# A nanobody against IcaR, swap by swap

We start with a 118-residue nanobody that lays all three CDR loops against a mostly helical surface of its target, the transcriptional regulator IcaR from Flavobacteriaceae. Every structure and every effect on binding here is a model's presumably reasonable guess, and none has been measured.

The target: MGRKSLKGIRQKEIVEAFYKVARREGLEHASLAKVAGEMGINPSLVSHYFGSKNALIFGLIEFILASYKNFYTLDYGEPEYGSRLRNIIENLFSREWDKLIDDEVFYDCFTLVFRNENIKTAYKELHEHLRKWLTEAIEEAKRKGEVHVDDPESAADLIFILVEGSYYYLSMFDIGDEYFEKQNRYKHAALDILKFNITDTI

The starting nanobody: QVQLQESGGGLVQAGGSLRLSCAASGYSISFYAMGWYRQAPGKEREFVAAIGRLGLTNYADSVKGRFTISRDNAKNTVYLQMNSLKPEDTAVYYCAAGDFMADEMKYWGQGTQVTVSS

Predicted starting complex, target first:
Amino acid sequence: MGRKSLKGIRQKEIVEAFYKVARREGLEHASLAKVAGEMGINPSLVSHYFGSKNALIFGLIEFILASYKNFYTLDYGEPEYGSRLRNIIENLFSREWDKLIDDEVFYDCFTLVFRNENIKTAYKELHEHLRKWLTEAIEEAKRKGEVHVDDPESAADLIFILVEGSYYYLSMFDIGDEYFEKQNRYKHAALDILKFNITDTI
Amino acid sequence: QVQLQESGGGLVQAGGSLRLSCAASGYSISFYAMGWYRQAPGKEREFVAAIGRLGLTNYADSVKGRFTISRDNAKNTVYLQMNSLKPEDTAVYYCAAGDFMADEMKYWGQGTQVTVSS
């Protein structure tokens, strides 16, 4: 039994198993028993950390929110385009999010925003913080002469909506030339909002 | 990124209460699961309590029913209400922040001393 003791099973492993079950069978049909089956463990070990399906759903949403935050705030180290802000924009308009969280699971969980005040508040607070974080990145880029935006907060708000709208709209398209053409167009619109100034980034 | 500063420690008699605070800066704690850990002299750091973004809490068995963790995202602060304190609760208490509950604590405060006298 090696490392399958109660002390060796992490809450994250249980939530990741729940994600797999939800992805495969839909959130409505997922259960503690199915999570235990997915992990090959006794259901009592699952219930030790998550006493109900509702607790597992809350754990899954926390996992999604953490993944979302980490995706936005990635530390790129050395800026590929000579600008931290430019690298952020390139990442936000990429397929890297789709590799982290399957759209079906994401939108299944998002519907709970309409039915649960704690979930609604958590999603709202995350999005408000990410807009503030983006505002601060734009302010820094402006101080460095990389962009010529009059109102960084307004620009961040529009770009954030453009990013979210792009994820939603593009989920309706198959991966291919049309998908990437639209994705690139929306990225370019975000760069236009910023009035990005390549020649001034000495 | 997240910088954490504990306060509220001190000397208290057994049976007494203290409220620890952990003020965060750099990033909003709404992004993080938050926790409290403690380390007594000559012992390993041990888990005390954690609270997720959605309010899910976990407590060490030794503190259940006596300690309450809470968070106030608007004030960017986490609290540990410690009631019915015992001499064995004497330790340096550390605030922590991480991506997921107690499993992934990444950022740590400098600690605050709690001393419970008999």

Residues are numbered sequentially along each chain, not by an antibody scheme. In CDR1, Tyr27 and Phe31 lean on the target's His129. In CDR2, Arg53 pairs with the target's Glu62, while Leu54 and Leu56 meet hydrophobic side chains. In CDR3, Phe100 rests near the target's Val15 and Phe63, and Asp99 and Glu104 pair with the target's Lys69 and Lys12.

Each mutant is made from the best design so far, the incumbent, and compared with it.

## 1. Leu56→Lys

Leu56, in CDR2, lies against Phe50 in a target loop. With lysine there, predicted binding is weaker, and the swap is dropped. The model cannot place this mutant with confidence, so we have no contacts to read. A charged, flexible chain is probably a poorer partner for an aromatic ring here than leucine.

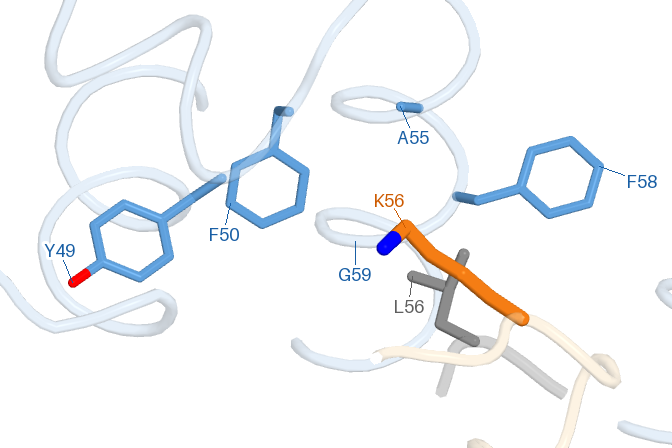
Leu56→Lys near the target's Phe50, Ala55 and Phe58, with the old side chain gray, the new one orange and target residues blue. Only one of the repeated predictions is pictured each time, with dashes for its possible hydrogen bonds; only those that persist from model to model count as bonds in the text.

## 2. Phe31→Arg and Arg53→Leu

Phe31 touches the target's Lys69, Leu126 and His129. Arg53 lies along the target's Leu65 and Ala66 and makes its salt bridge to Glu62. Together the swaps give a predicted loss, and the starting design stays. No reliable pose emerges. An arginine beside the target's Lys69 could be repelled, but we cannot separate the two swaps.

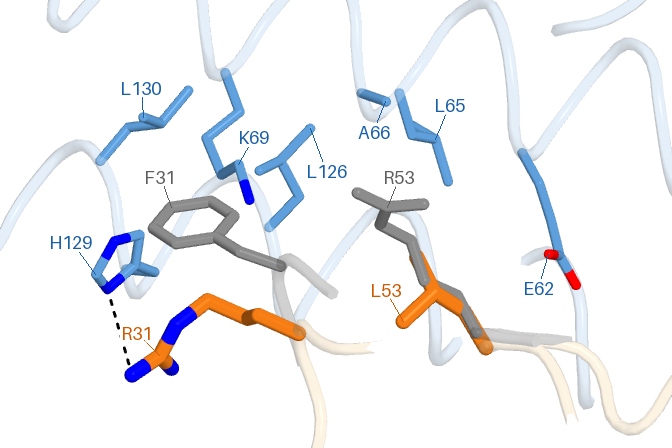
Phe31→Arg and Arg53→Leu, with the target's Glu62, Leu65, Lys69, Leu126 and His129.

## 3. Phe100→Tyr

Phe100, in CDR3, nestles among the target's Gln11, Lys12, Val15, Glu62 and Phe63. Adding a hydroxyl is predicted to be harmful, so phenylalanine remains. The mutant's placement is uncertain. One possibility is that the hydroxyl would be buried without a hydrogen-bond partner.

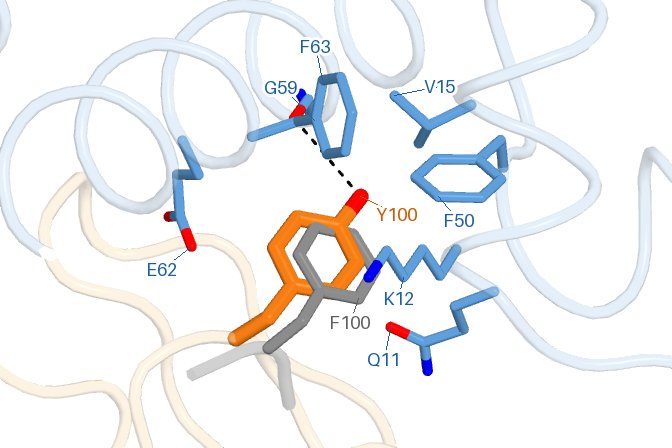
Phe100→Tyr among the target's Gln11, Lys12, Val15, Glu62 and Phe63.

## 4. Tyr32→Arg and Asp103→Thr

Tyr32, in CDR1, only grazes the target's Lys69, and Asp103, in CDR3, hydrogen-bonds to the backbone of the target's Lys12. This mutant is inferior by the score and is set aside. Again the model finds no convincing pose. Both swaps make the binder more positive near target lysines, which may be the trouble, though either could be responsible.

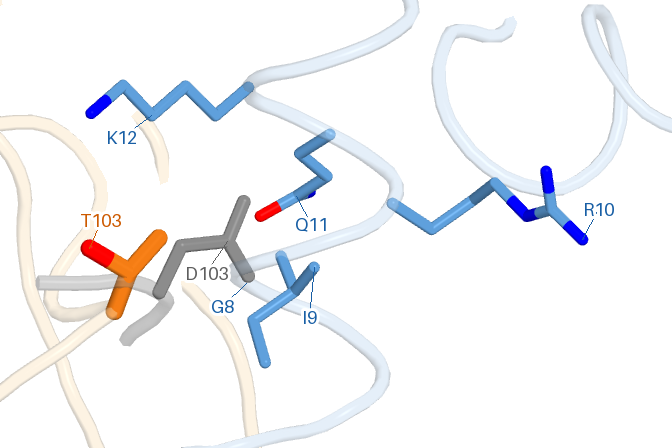
Asp103→Thr beside the target's Arg10, Gln11 and Lys12.

## 5. Met101→Phe

Met101, in CDR3, touches only the target's Gln11. The swap brings a large predicted gain, and this mutant becomes the incumbent.

Phe101 reaches the target's Gln11, Lys12, Val15, Gly59, Glu62 and Phe63, much the same site that Phe100 occupies in the starting design. The binder's Leu54 also picks up the target's Asn118. A rigid, flat ring probably fills this space between helices well, meeting both hydrophobic residues and the carbon stems of polar ones.

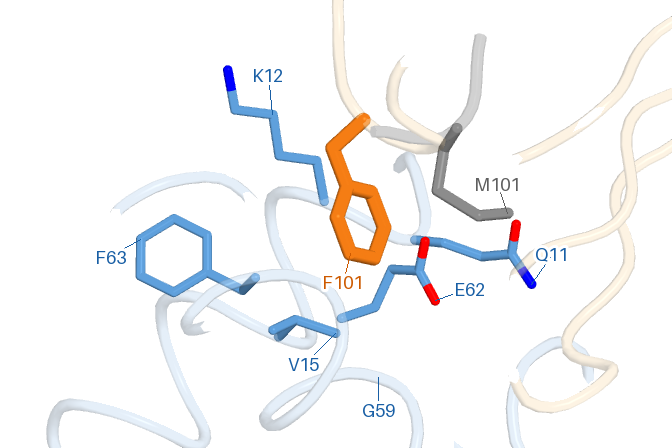
Met101→Phe with the target's Gln11, Lys12, Val15, Gly59, Glu62 and Phe63, the old binder laid onto the new pose.

## 6. Arg53→Met

In the incumbent, Arg53 lies against the target's Glu62 and Leu65, holding Glu62 through a salt bridge and hydrogen bonds. The methionine mutant is predicted to bind more tightly, and it takes over.

Met53 gives up the salt bridge but keeps the packing and the hydrogen bond from its own backbone to Glu62. Elsewhere, the binder's Phe31 gains a backbone hydrogen bond to the target's Lys69 and a contact with Glu125, and the binder's Asn58 reaches the target's Lys7. Perhaps the arginine's useful part is its long carbon stem, since a salt bridge must repay the cost of stripping water from both charges.

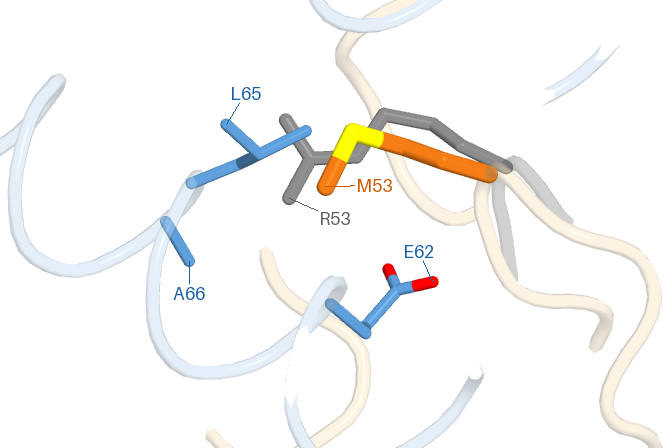
Arg53→Met against the target's Glu62, Leu65 and Ala66.

## 7. Asp103→Ile

Asp103 now just brushes the target's Arg3. Isoleucine produces a large predicted loss, so we keep the aspartate.

Ile103 does find contacts, with the target's Gly8, Ile9 and Lys12, and a few others appear elsewhere. But the binder's Leu56 leaves the target's Phe50, Thr57 loses its backbone hydrogen bond to the target's Gln11, and Asp99 leaves the target's Ala66. The new packing seems to come at the expense of the wider fit, and an acid may simply suit this basic end of the target.

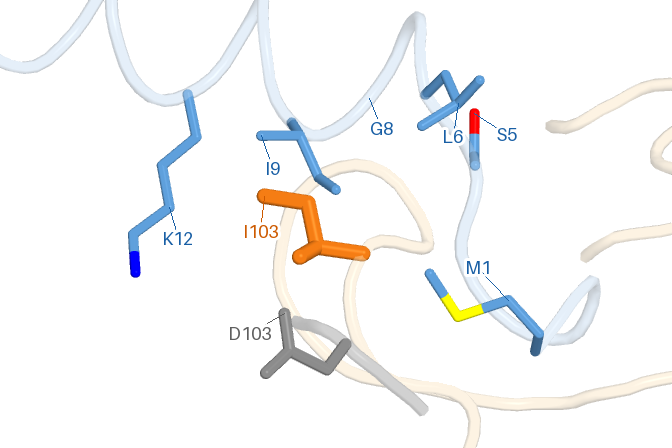
Asp103→Ile near the target's Gly8, Ile9 and Lys12.

## 8. Phe31→Asn

Phe31 rests on the target's Glu125, Leu126 and His129, with its backbone bonded to Lys69. With asparagine, predicted binding is about the same, and the incumbent holds.

The pose, however, shifts. Asn31 keeps the backbone bond and now touches and hydrogen-bonds to the target's Trp133, while the binder's Ser30 bonds to the target's His129 and Lys132. Meanwhile the binder's Tyr27, Met53 and Leu56 lose their packing with His129, Glu62 and Phe50, respectively. The gains and losses apparently cancel.

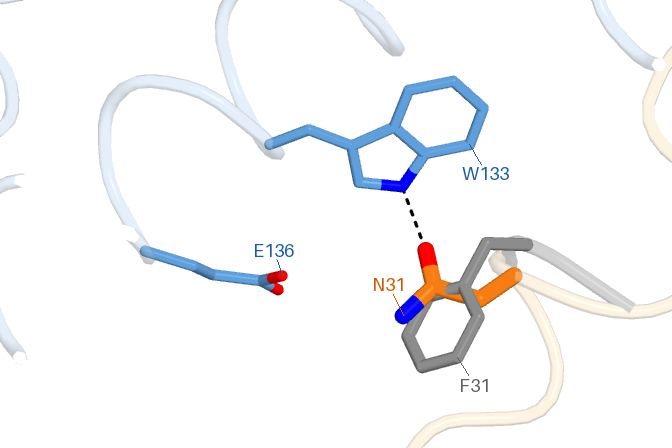
Phe31→Asn with the target's Trp133 and Glu136, the old binder laid onto the new pose.

## 9. Leu54→Tyr

Leu54, in CDR2, sits in a pocket formed by the target's Phe58, Ile61, Asn118 and Ile119. The tyrosine mutant is predicted to bind much more weakly and is discarded.

Tyr54 lies instead against the target's Glu62, Leu65 and Ala122, with a backbone hydrogen bond to Glu62. The binder's Met53 loses the target's Leu65, and Thr57 and Asp99 lose contacts too. The ring is probably too large for the pocket and disturbs its neighbors.

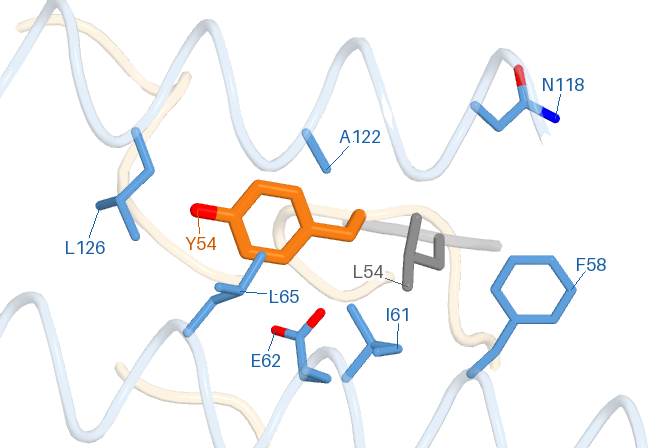
Leu54→Tyr with the target's Phe58, Ile61, Glu62, Leu65, Asn118 and Ala122.

## 10. Phe31→Val and Glu104→Phe

Phe31 still lies on the target's Glu125, Leu126 and His129, while Glu104, in CDR3, has only a glancing contact with the target's Arg3. The pair is predicted to be helpful, and both swaps enter the incumbent.

Val31 keeps those contacts and the backbone bond to the target's Lys69, so a large ring seems unnecessary there. Phe104 has no lasting partner on the target, and the binder's Leu54 gains the target's Ala122. Valine may let the loops settle more closely, but the contacts don't tell us which swap deserves the credit.

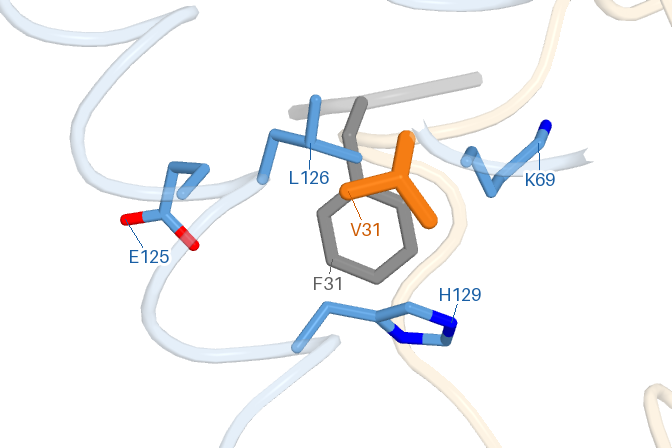
Phe31→Val with the target's Lys69, Glu125, Leu126 and His129.

## 11. Asn58→Gln

Asn58, in CDR2, skims the target's Gln11. Lengthening it by one carbon is predicted to be harmless but no help, so asparagine stays. Gln58 makes the same faint contact, which suggests that either amide will do at this edge.

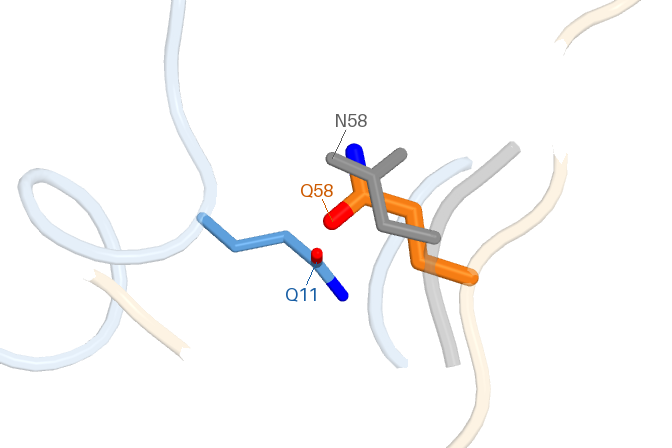
Asn58→Gln beside the target's Gln11.

## 12. Leu54→Lys

Leu54 is now surrounded by the target's Phe58, Ile61, Asn118 and Ala122, and its backbone bonds to Glu62. Lysine makes predicted binding far weaker and is rejected. The model offers no trustworthy pose, but burying a charge in this largely hydrophobic pocket would plausibly be costly.

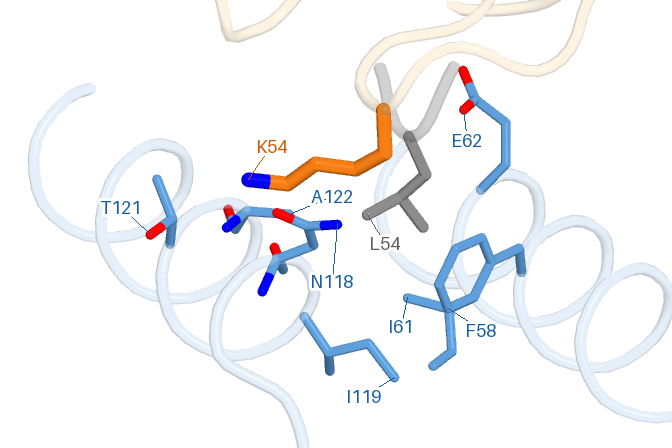
Leu54→Lys with the target's Phe58, Ile61, Asn118 and Ala122, the mutant laid onto the earlier design's pose.

## 13. Leu56→Gly

Leu56 still leans on the target's Phe50. Removing the side chain causes a large predicted loss, and leucine is retained.

Gly56 has no stable contact with the target. The binder's Leu54 trades the target's Ala122 for Glu62, Phe101 loses Glu62, and Phe104 picks up the target's Lys12. Taken with the lysine mutant, this suggests that a hydrophobic side chain against Phe50 helps seat the loop. Glycine may also loosen the backbone.

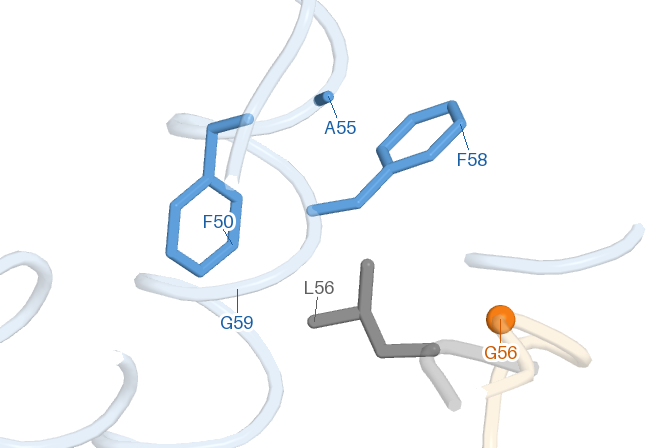
Leu56→Gly near the target's Phe50, Ala55 and Phe58.

## 14. Leu54→Tyr

This swap returns in a design that now carries Val31 and Phe104, with Leu54 in its pocket by the target's Phe58 and Ile61. The mutant is far inferior by the score, and the incumbent stands. This time it cannot be positioned reliably. The result in both backgrounds supports the idea that the pocket suits a compact aliphatic side chain.

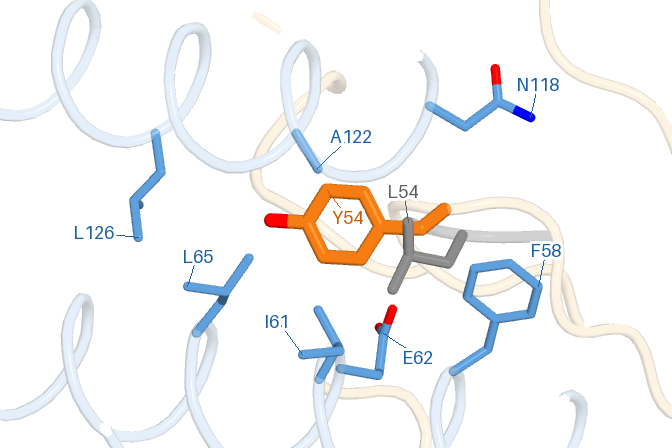
Leu54→Tyr with the target's Phe58, Ile61, Leu65, Asn118 and Ala122.

## 15. Tyr32→Trp

Tyr32 now lies against the target's Lys69. Tryptophan leaves predicted binding essentially unchanged, and we stay with tyrosine. Trp32 makes the same contact. Either ring can presumably cover the lysine's stem, and the extra surface finds no new partner.

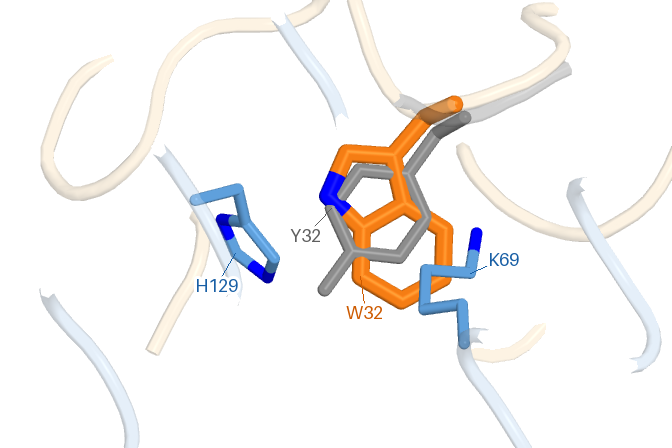
Tyr32→Trp near the target's Lys69 and His129.

## 16. Phe101→Asp

Phe101 fills the site around the target's Val15, Gly59 and Phe63, also touching Gln11, Lys12 and Glu62. Aspartate is predicted to be very harmful and is not kept.

Asp101 retains only Lys12. The binder's Phe100 picks up the target's Lys12 and Phe63, evidently without making up the difference. A short acid probably cannot fill the site and may be repelled by Glu62. Of methionine, aspartate and phenylalanine, the predictions clearly prefer the ring.

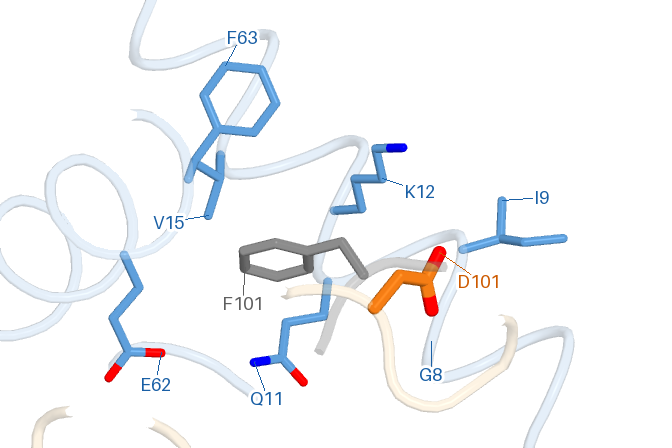
Phe101→Asp among the target's Gln11, Lys12, Val15, Glu62 and Phe63.

## 17. Tyr32→Phe and Gly52→Met

Tyr32 rests on the target's Lys69, and Gly52, in CDR2, comes just within reach of the target's Glu62. This mutant is predicted to bind much more weakly, so neither swap is adopted.

Phe32 hardly meets Lys69, Met52 presses against Glu62, and the binder's Asn58 gains a hydrogen bond to the target's Gln11. These contacts do not explain so large a drop. Methionine might crowd the loop where glycine leaves room, but neither swap is tested alone.

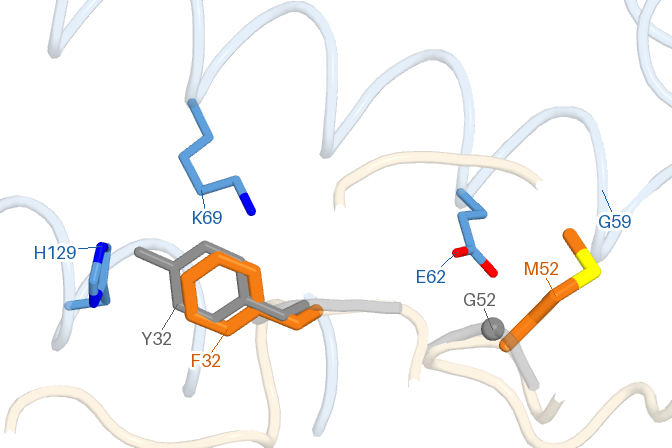
Tyr32→Phe and Gly52→Met, with the target's Gly59, Glu62, Lys69 and His129.

## What the target wants

The best design is mutant 10, carrying Phe31→Val, Arg53→Met, Met101→Phe and Glu104→Phe. It is far superior to the start by the score, and its interface is modelled with confidence.

Its sequence: QVQLQESGGGLVQAGGSLRLSCAASGYSISVYAMGWYRQAPGKEREFVAAIGMLGLTNYADSVKGRFTISRDNAKNTVYLQMNSLKPEDTAVYYCAAGDFFADFMKYWGQGTQVTVSS

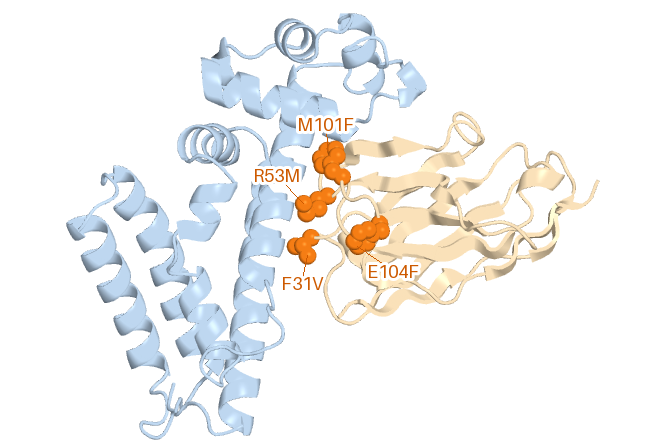
The whole final complex, with the target pale blue, the binder pale orange and the side chains that differ from the start as orange spheres.

The predictions favor a hydrophobic core built from CDR2 and CDR3. The binder needs an aromatic ring at 101, by the target's Val15 and Phe63, with Phe100 alongside. It does best with leucine at 54, in the pocket by the target's Phe58 and Ile61, and leucine at 56, against the target's Phe50. At 53, methionine along the target's Glu62 and Leu65 is preferred to a salt-bridging arginine.

Around that core, the favored design pairs acids with the target's basic residues, Asp99 with Lys69 and Asp103 with Arg10. In CDR1, Tyr27 hydrogen-bonds to the target's Glu136 and Ser30 to its Glu125. There is some latitude at the binder's edges: 31 accepts valine, phenylalanine or, with a shifted pose, asparagine; 32 accepts tyrosine or tryptophan; and 58 accepts either amide.

The predictions argue against lysine at 54 or 56, aspartate at 101, tyrosine at 54 or 100, glycine at 56 and isoleucine at 103. More tentatively, since these come only from paired swaps, they discourage arginine at 31 or 32 and bulk at 52.